# Designing a nanobody against an acidic, aromatic surface on a CdiI immunity protein

How do you grip a protein surface that mixes negative charge, aromatic rings and a loop full of exposed backbone? A binder here has to answer acids without burying its own charge badly, and fill greasy spots without losing its polar contacts.

The target is a CdiI immunity protein domain-containing protein from Bacillaceae. The binder is a nanobody, numbered sequentially along the chain shown. All structures are computer models, and every binding outcome is a computed prediction, not a measurement.

Target sequence: MLKQLPHRMKMNMTLSIKKVFERYMASIGWDETQYDAAKLMEEWRHYLYNEAAWFAELDDAIKANPQFHEQLADRINEIIDQLVNEPPTDEQIAEINRLVERLGIDDFPYGCKLEAKYHIERLQHELKKKKS

Starting nanobody: EVQLVESGGGLVQPGGSLRLSCAASGFRLSGYDLSWVRQAPGKGLEWVSYISRSGDTINYADSVKGRFTISRDNSKNTLYLQMNSLRAEDTASYYCARQNPYSPESVVWGQGTLVTVSS

Computed backbone of the complex, before any changes:
């Protein structure tokens, strides 16, 4: 069922999953103790019905099919797996090390490129607050 | 290129000690939850110990509590299992495993190291 969708729609689906996952993880500060897969799925459902133009173009019969939703859930898990297993770049690691030193804070765990991006943006913001 | 390589296994007498190492390459060990799992000859997998990526949570199977200690050295990208007061029942291949709380199906396994406890 998902395989039969137009290529452009499959691309938009993938980008939507990344966008929603990144937004959710930022909202909980990448804190694993706050991670709630059910809440992530609520954010995903809200996005589909309120923000996703590609989903609005889908036939209502497809949207009502339980098999479609099973396949979509499997795809979401597949994409999340890819995102959380992509390692940070050497540049990201170096940037976090510099920010940690300049702010005088302890090291913290991070495992993937997307998580490193979140922390760089957060720490750069904190550094600018201290200079203003 | 993500790899886990265990070492430190061998033959030891009952009551002896061993320290297993698990060297990680291709990723930052500090970003992941880690476990030791063992498989006795002809048996299924048995979970042994777990350490969260923050280090705040450490758990042991009842069969090893008080005898085994899990630890990590993030500067060496290495996970350890200190095994004391070894018993014949501890004879197994020992595997380290990398887990991710956001992708529980994404487990990276080591190749294993054999521990034999025998007089």
């Amino acid at each position: 069922m998902l395989k039969q969708l137009p290529h452009r729609m499959k691309m938009n689906m993938t980008l939507s999953i990344k966008k929603v996952f990144e937004r959710y993880m930022a909202s909980i500060g990448w804190d694993e103790t706050q991670y709630d897969a059910a809440k992530l799925m609520e954010e995903w459902r809200h996005y589909l019905y309120n923000e996703a133009a590609w989903f609005a173009e889908l036939d209502d019969a497809i949207k009502a099919n339980p098999q479609f939703h099973e396949q979509l859930a499997d795809r979401i898990n597949e994409i999340i797996d890819q995102l959380v297993n992509e390692p940070p770049t050497d540049e990201q690691i170096a940037e976090i090390n510099r920010l940690v030193e300049r702010l005088g804070i302890d090291d913290f765990p991070y495992g993937c490129k997307l998580e490193a991006k979140y922390h760089i943006e957060r720490l750069q913001h904190e550094l600018k607050k201290k200079k203003s | 290129e993500v790899q886990l390589v265990e070492s430190g296994g061998g033959l030891v007498q009952p009551g002896g000690s061993l320290r297993l190492s698990c060297a990680a390459s291709g990723f930052r060990l500090s970003g992941y939850d880690l476990s030791w799992v063992r498989q006795a000859p002809g048996k299924g997998l048995e979970w042994v110990s777990y350490i969260s990526r923050s280090g705040d949570t450490i758990n042991y199977a009842d069969s090893v509590k008080g005898r085994f200690t899990i630890s990590r050295d993030n500067s060496k990208n290495t996970l350890y299992l200190q095994m004391n007061s070894l018993r014949a029942e501890d004879t197994a291949s020992y595997y380290c495993a990398r887990q991710n709380p956001y992708s529980p199906e994404s487990v990276v396994w080591g190749q294993g190291t054999l521990v034999t406890v025998s007089s």

On the target, Glu32, Asp81 and Glu115 supply negative charge, Met25, Trp30, Tyr35 and Val84 offer a largely hydrophobic patch, and residues 107 to 111 form a loop. In the starting model, the binder's Tyr102 (CDR3) covers the patch, Arg53 (CDR2) pairs with Glu32 and Glu115, and Arg28 (CDR1) reaches Tyr110. This is the first reference; a design replaces it only by outranking it.

## 1. p.Tyr102Ser

Can a small hydroxyl side chain stand in for the CDR3 tyrosine? With this swap the design scores far below the reference, which stays. Tyr102 packs against target Met25, Trp30, Glu32, Tyr35 and Val84, and its side chain hydrogen-bonds to the backbone of Trp30 and Glu32. With serine, the model finds no placement it can trust. Serine is probably too small to cover the patch.

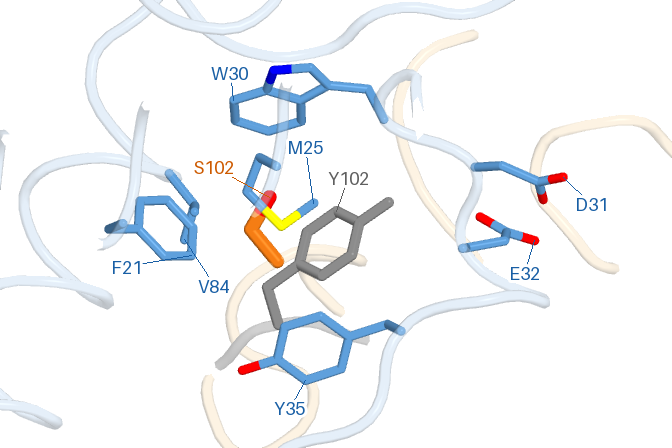
Close-up of p.Tyr102Ser laid onto the earlier design's pose, with the old side chain in gray, the new one in orange, and target residues including Trp30, Glu32 and Tyr35 in blue. Throughout, dashed lines are the polar contacts of just the one model drawn; the text follows the consensus of the predictions, so the two can differ.

## 2. p.Tyr102Arg

Glu32 is right there, so would a positive charge suit position 102? The arginine design ranks far worse, and the reference is unchanged. The tyrosine's contacts with the patch have no reliable replacement, since the modelled complex is again uncertain. A likely reason is that arginine, though long and charged, has no aromatic ring to offer Trp30 and Tyr35.

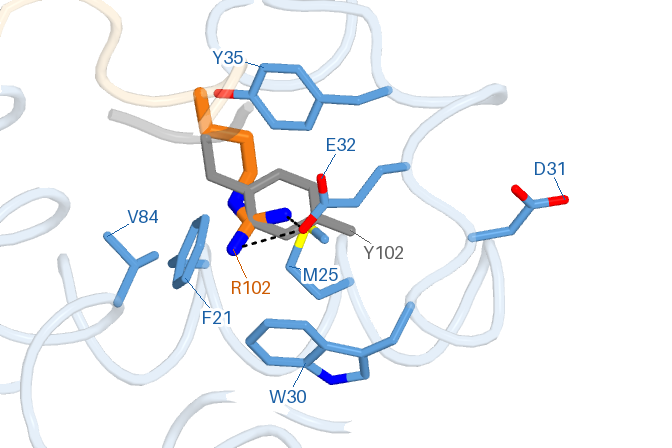
Close-up of p.Tyr102Arg, with target residues including Met25, Trp30, Glu32 and Tyr35.

## 3. p.Arg53Asn/p.Ser103Arg

What if positive charge leaves CDR2 and appears in CDR3? Predicted affinity is far lower for this pair of swaps, so the reference holds. Before, Arg53 forms salt bridges with target Glu32 and Glu115 and packs on Glu32 and Pro109, while Ser103 hydrogen-bonds to Asp81. Afterward neither position has a dependable modelled contact. Asparagine's lack of charge may contribute, but the two swaps can't be separated.

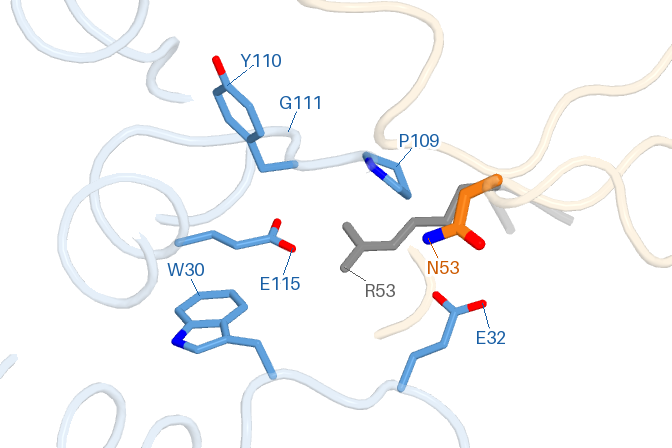
Close-up of p.Arg53Asn, with target residues including Glu32, Pro109 and Glu115.

## 4. p.Tyr102Lys

Does a slimmer positive side chain fare differently at position 102? The lysine design comes out far behind in the prediction and is not carried forward. As before, the starting tyrosine spans the patch from Met25 to Val84, and the replacement yields no binding arrangement the model is sure of. Lysine's flexible chain likely makes a poor substitute for a broad ring.

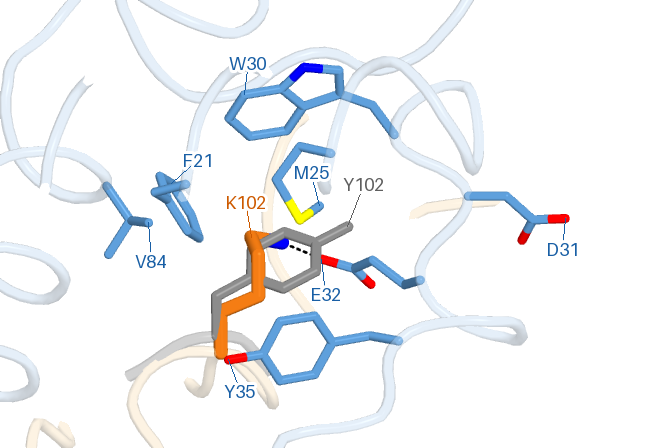
Close-up of p.Tyr102Lys, with target residues including Met25, Trp30, Glu32 and Val84.

## 5. p.Asp33Lys

The binder's Asp33 (CDR1) sits near target Glu32, negative facing negative: does reversing its charge help? The design scores about level with the reference, which is kept. The unfavorable pairing disappears, but Lys33 makes no lasting contact with the target. Removing a repulsion without gaining a partner may simply be worth little here.

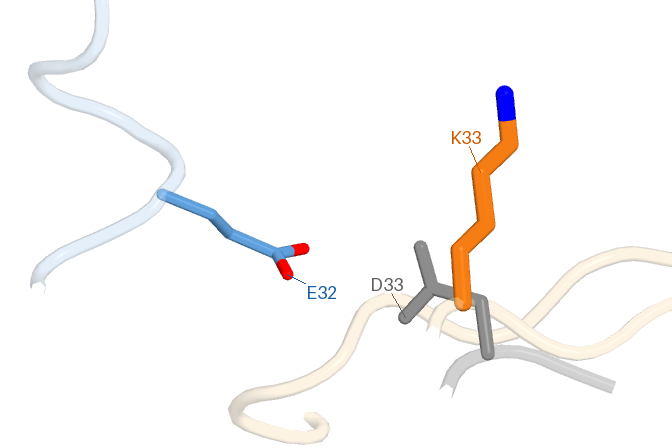
Close-up of p.Asp33Lys, with target residue Glu32.

## 6. p.Arg28Asp

Can the arginine at the start of CDR1 become an acid? The modelled interaction gets far weaker, and the reference stays. Arg28 packs on target Ile93 and Tyr110 and hydrogen-bonds through its side chain to the Tyr110 backbone. Once aspartate replaces it, the predicted interface is no longer reliable. Aspartate is shorter and oppositely charged, so it probably can't reproduce that reach.

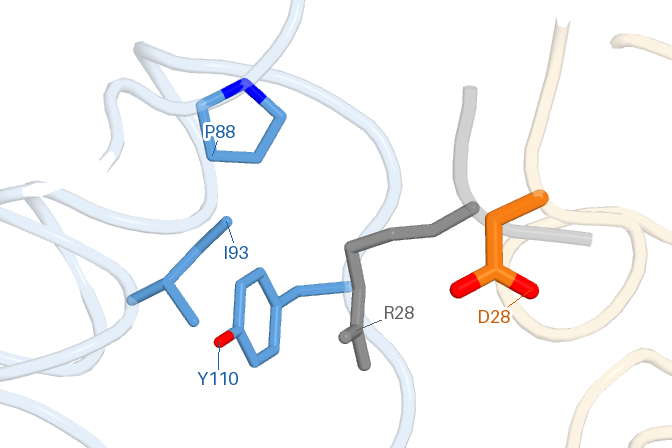
Close-up of p.Arg28Asp, with target residues Pro88, Ile93 and Tyr110.

## 7. p.Ser30Tyr

Ser30 (CDR1) only grazes target Pro109 and Tyr110: what does a large aromatic do there? This design comes out ahead in the prediction and becomes the new reference. Tyr30 packs on Asp107, Phe108 and Pro109, and the binder's backbone at this position hydrogen-bonds with that of Tyr110. The ring's extra surface plausibly explains the gain.

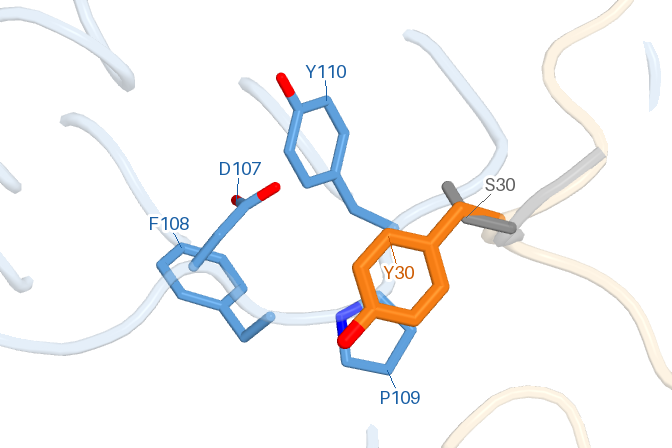
Close-up of p.Ser30Tyr, with target residues Asp107, Phe108, Pro109 and Tyr110.

## 8. p.Arg28Leu/p.Pro101Lys

Could position 28 go greasy while CDR3 takes on a positive charge? Together these swaps rank worse, and the Tyr30 design remains the reference. Leu28 packs on target Pro88, Ile93 and Tyr110 but gives up arginine's hydrogen bond to the Tyr110 backbone. Lys101 still packs on Glu32, as Pro101 did, and adds a hydrogen bond to its backbone. The backbone pairing between Tyr30 and Tyr110 is also lost. Leucine's nonpolar side chain can't replace arginine's polar contact, which may matter, though the pair hides each swap's share.

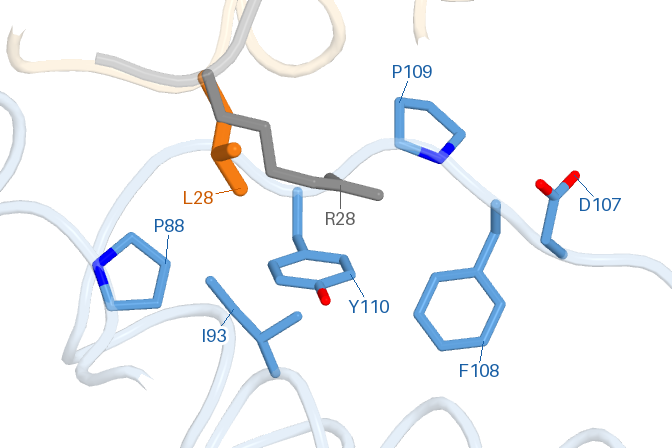
Close-up of p.Arg28Leu, with target residues including Pro88, Ile93, Phe108 and Tyr110.

## 9. p.Tyr32Leu

Does CDR1 need its tyrosine at position 32? With leucine, the predicted result is essentially unchanged, so the reference stays. Tyr32 packs on target Gly111, and its side chain hydrogen-bonds to the backbone of Val84 and Gly111; Leu32 holds no stable contact. Meanwhile Arg28 gains hydrogen bonds to the Phe108 backbone and to Tyr110, and Asp33 no longer sits close to Glu32. These shifts may offset the lost polar contacts.

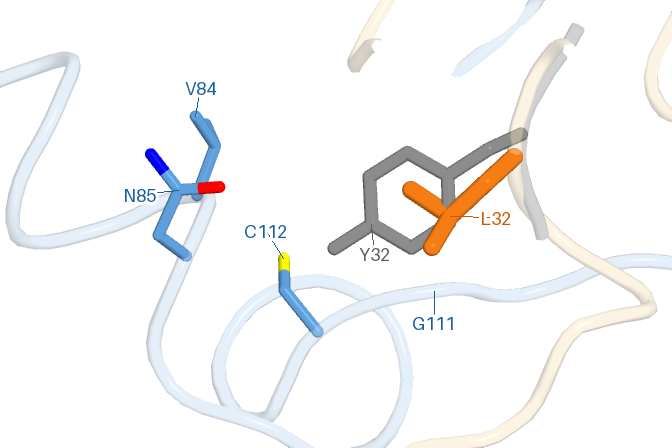
Close-up of p.Tyr32Leu, with target residues Val84, Asn85, Gly111 and Cys112.

## 10. p.Arg28Asn/p.Pro101Tyr

Can a smaller polar residue serve at position 28 if CDR3 gains a ring? This design scores far below the reference, which is retained. Asn28 merely brushes target Ile93 and Tyr110, without arginine's hydrogen bond. Tyr101 keeps the packing on Glu32 and adds Tyr35, while Tyr30 loses its backbone bond with Tyr110. Asparagine's shorter, neutral side chain is a plausible weakness, but the swaps were made together.

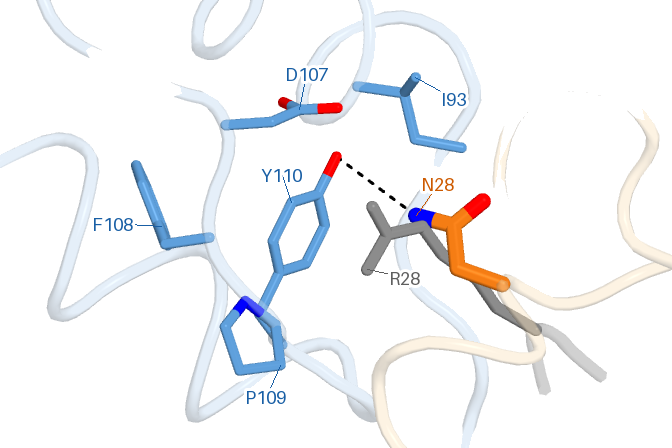
Close-up of p.Arg28Asn, with target residues including Ile93, Asp107 and Tyr110.

## 11. p.Tyr30Phe/p.Tyr32Phe

What happens when two CDR1 tyrosines both lose their hydroxyls? Predicted affinity is higher, and this design becomes the reference. Phe30 keeps all of Tyr30's contacts with target Asp107, Phe108, Pro109 and Tyr110. Phe32 still packs on Gly111 but drops the hydrogen bonds to Val84 and Gly111. Elsewhere, the binder's Asn100 gains a hydrogen bond to Asn85, and Asp33 moves out of close range of Glu32. Perhaps the rings matter more than the hydroxyls here, though neither swap is isolated.

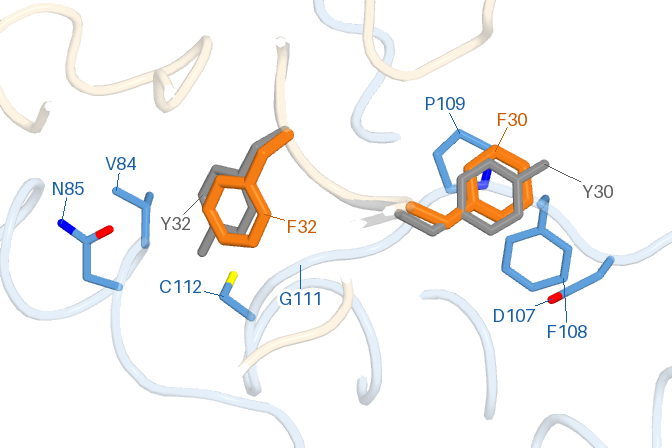
Close-up of p.Tyr30Phe and p.Tyr32Phe, with target residues including Val84, Phe108, Pro109 and Gly111.

## 12. p.Asp33His

Is histidine a useful replacement for the aspartate at position 33? The modelled interaction gets stronger, and the histidine design is the new reference. Asp33 had no steady contact in the previous reference, and His33 only skims target Glu32. So slight a touch doesn't explain the gain. Losing the negative charge can't be the whole story either, because lysine brought no clear change in the starting design.

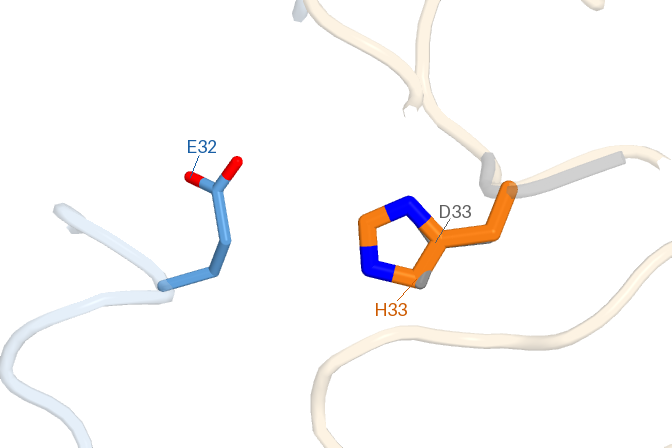
Close-up of p.Asp33His, with target residue Glu32.

## 13. p.Phe30Ile

Will any bulky hydrophobic side chain do at position 30? The isoleucine design comes out behind in the prediction, leaving the reference in place. Ile30 still packs on target Phe108 and Pro109 but loses Asp107 and the backbone bond with Tyr110. Two more hydrogen bonds go: Arg28 to the Phe108 backbone, and Ser106 to Asp81. Isoleucine's lack of an aromatic ring probably leaves the loop less well covered.

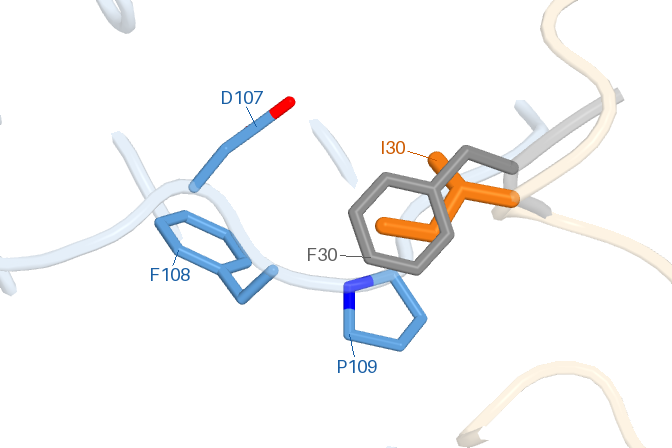
Close-up of p.Phe30Ile, with target residues Asp107, Phe108 and Pro109.

## 14. p.Gly31Arg/p.Arg53His

Can positive charge move from CDR2 to CDR1? This pair ranks far worse, so the reference stands. Gly31 lightly touches target Pro109, Tyr110 and Gly111. Arg53 bridges Glu32 and Glu115, packs on Glu32 and Pro109, and hydrogen-bonds to the Trp30 backbone. With both swaps, the model can't settle the interface. Arginine's bulk at a glycine position may be hard to fit, but histidine at 53 could be equally responsible.

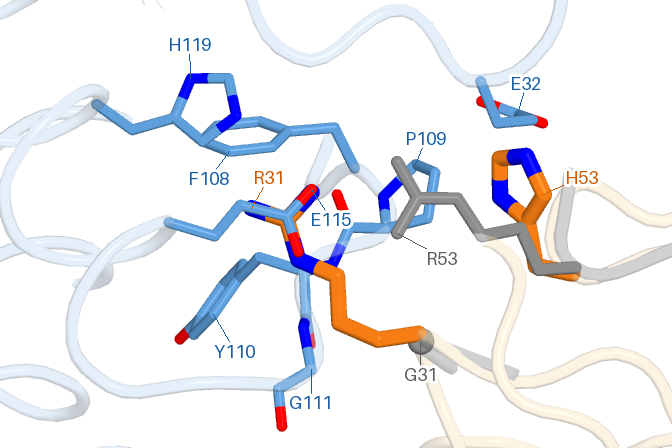
Close-up of p.Gly31Arg and p.Arg53His laid onto the earlier design's pose, with target residues including Glu32, Pro109, Tyr110 and Glu115.

## 15. p.Arg98Tyr/p.Tyr102Gly

Can CDR3 move its aromatic ring from position 102 to 98? Predicted affinity is far lower, and the reference is not replaced. Arg98 hydrogen-bonds to target Asn85, while Tyr102 covers the patch around Trp30 and Tyr35. Neither position keeps a trustworthy contact. Glycine has no side chain to fill the patch, a likely problem, though the loss of Arg98 may add to it.

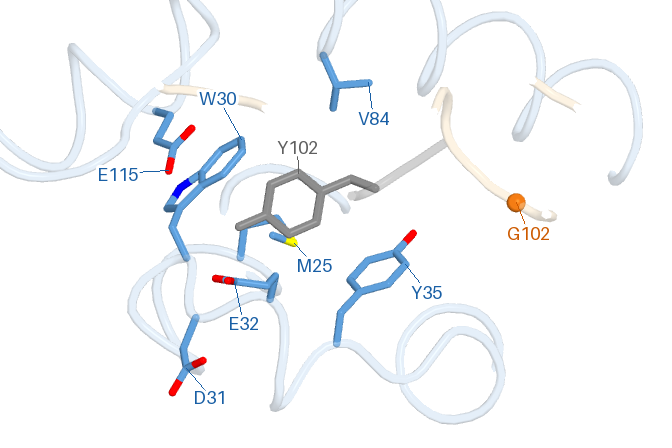
Close-up of p.Tyr102Gly laid onto the earlier design's pose, with target residues including Met25, Trp30, Glu32 and Tyr35.

## The best design

The best design is the one carrying Phe30, Phe32 and His33, and it ranks far better than the start in the prediction.

Final nanobody: EVQLVESGGGLVQPGGSLRLSCAASGFRLFGFHLSWVRQAPGKGLEWVSYISRSGDTINYADSVKGRFTISRDNSKNTLYLQMNSLRAEDTASYYCARQNPYSPESVVWGQGTLVTVSS

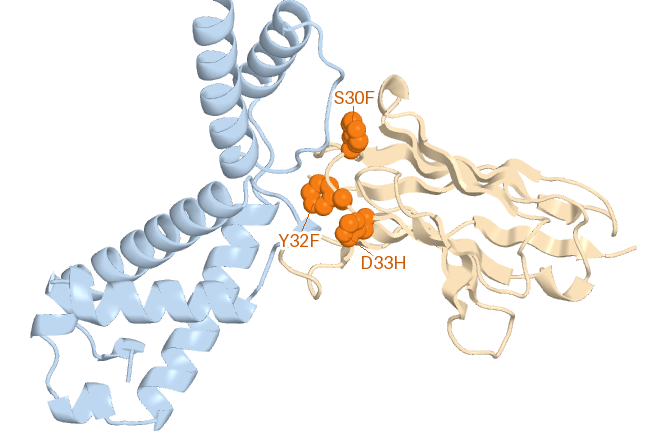
The whole final complex, with the target in pale blue, the binder in pale orange, and side chains that differ from the start as orange spheres.

## What this target wants from a binder

The predictions favor a tyrosine at binder position 102, laid over Met25, Trp30, Glu32, Tyr35 and Val84. Serine, arginine and lysine each fail there alone in the models, so neither small size nor positive charge makes up for the ring.

Positive charge looks useful elsewhere. Arg28 reaches the 107 to 111 loop, and aspartate alone is strongly disfavored; leucine and asparagine also lose, though only alongside changes at 101. Arg53 faces Glu32 and Glu115, and both designs that replace it fall far behind, each with a second swap that may share the blame.

Position 30 favors an aromatic: tyrosine outranks serine, and isoleucine trails phenylalanine. Position 32 is more forgiving, since leucine matches tyrosine and phenylalanine appears in a winning pair. At 33, histidine is favored for reasons the contacts don't reveal.

Avoid trading away the ring at 102 or the arginine at 28, and be wary of changing Arg53. Positions 31, 98, 101 and 103 were changed only in combination, so their own preferences remain open.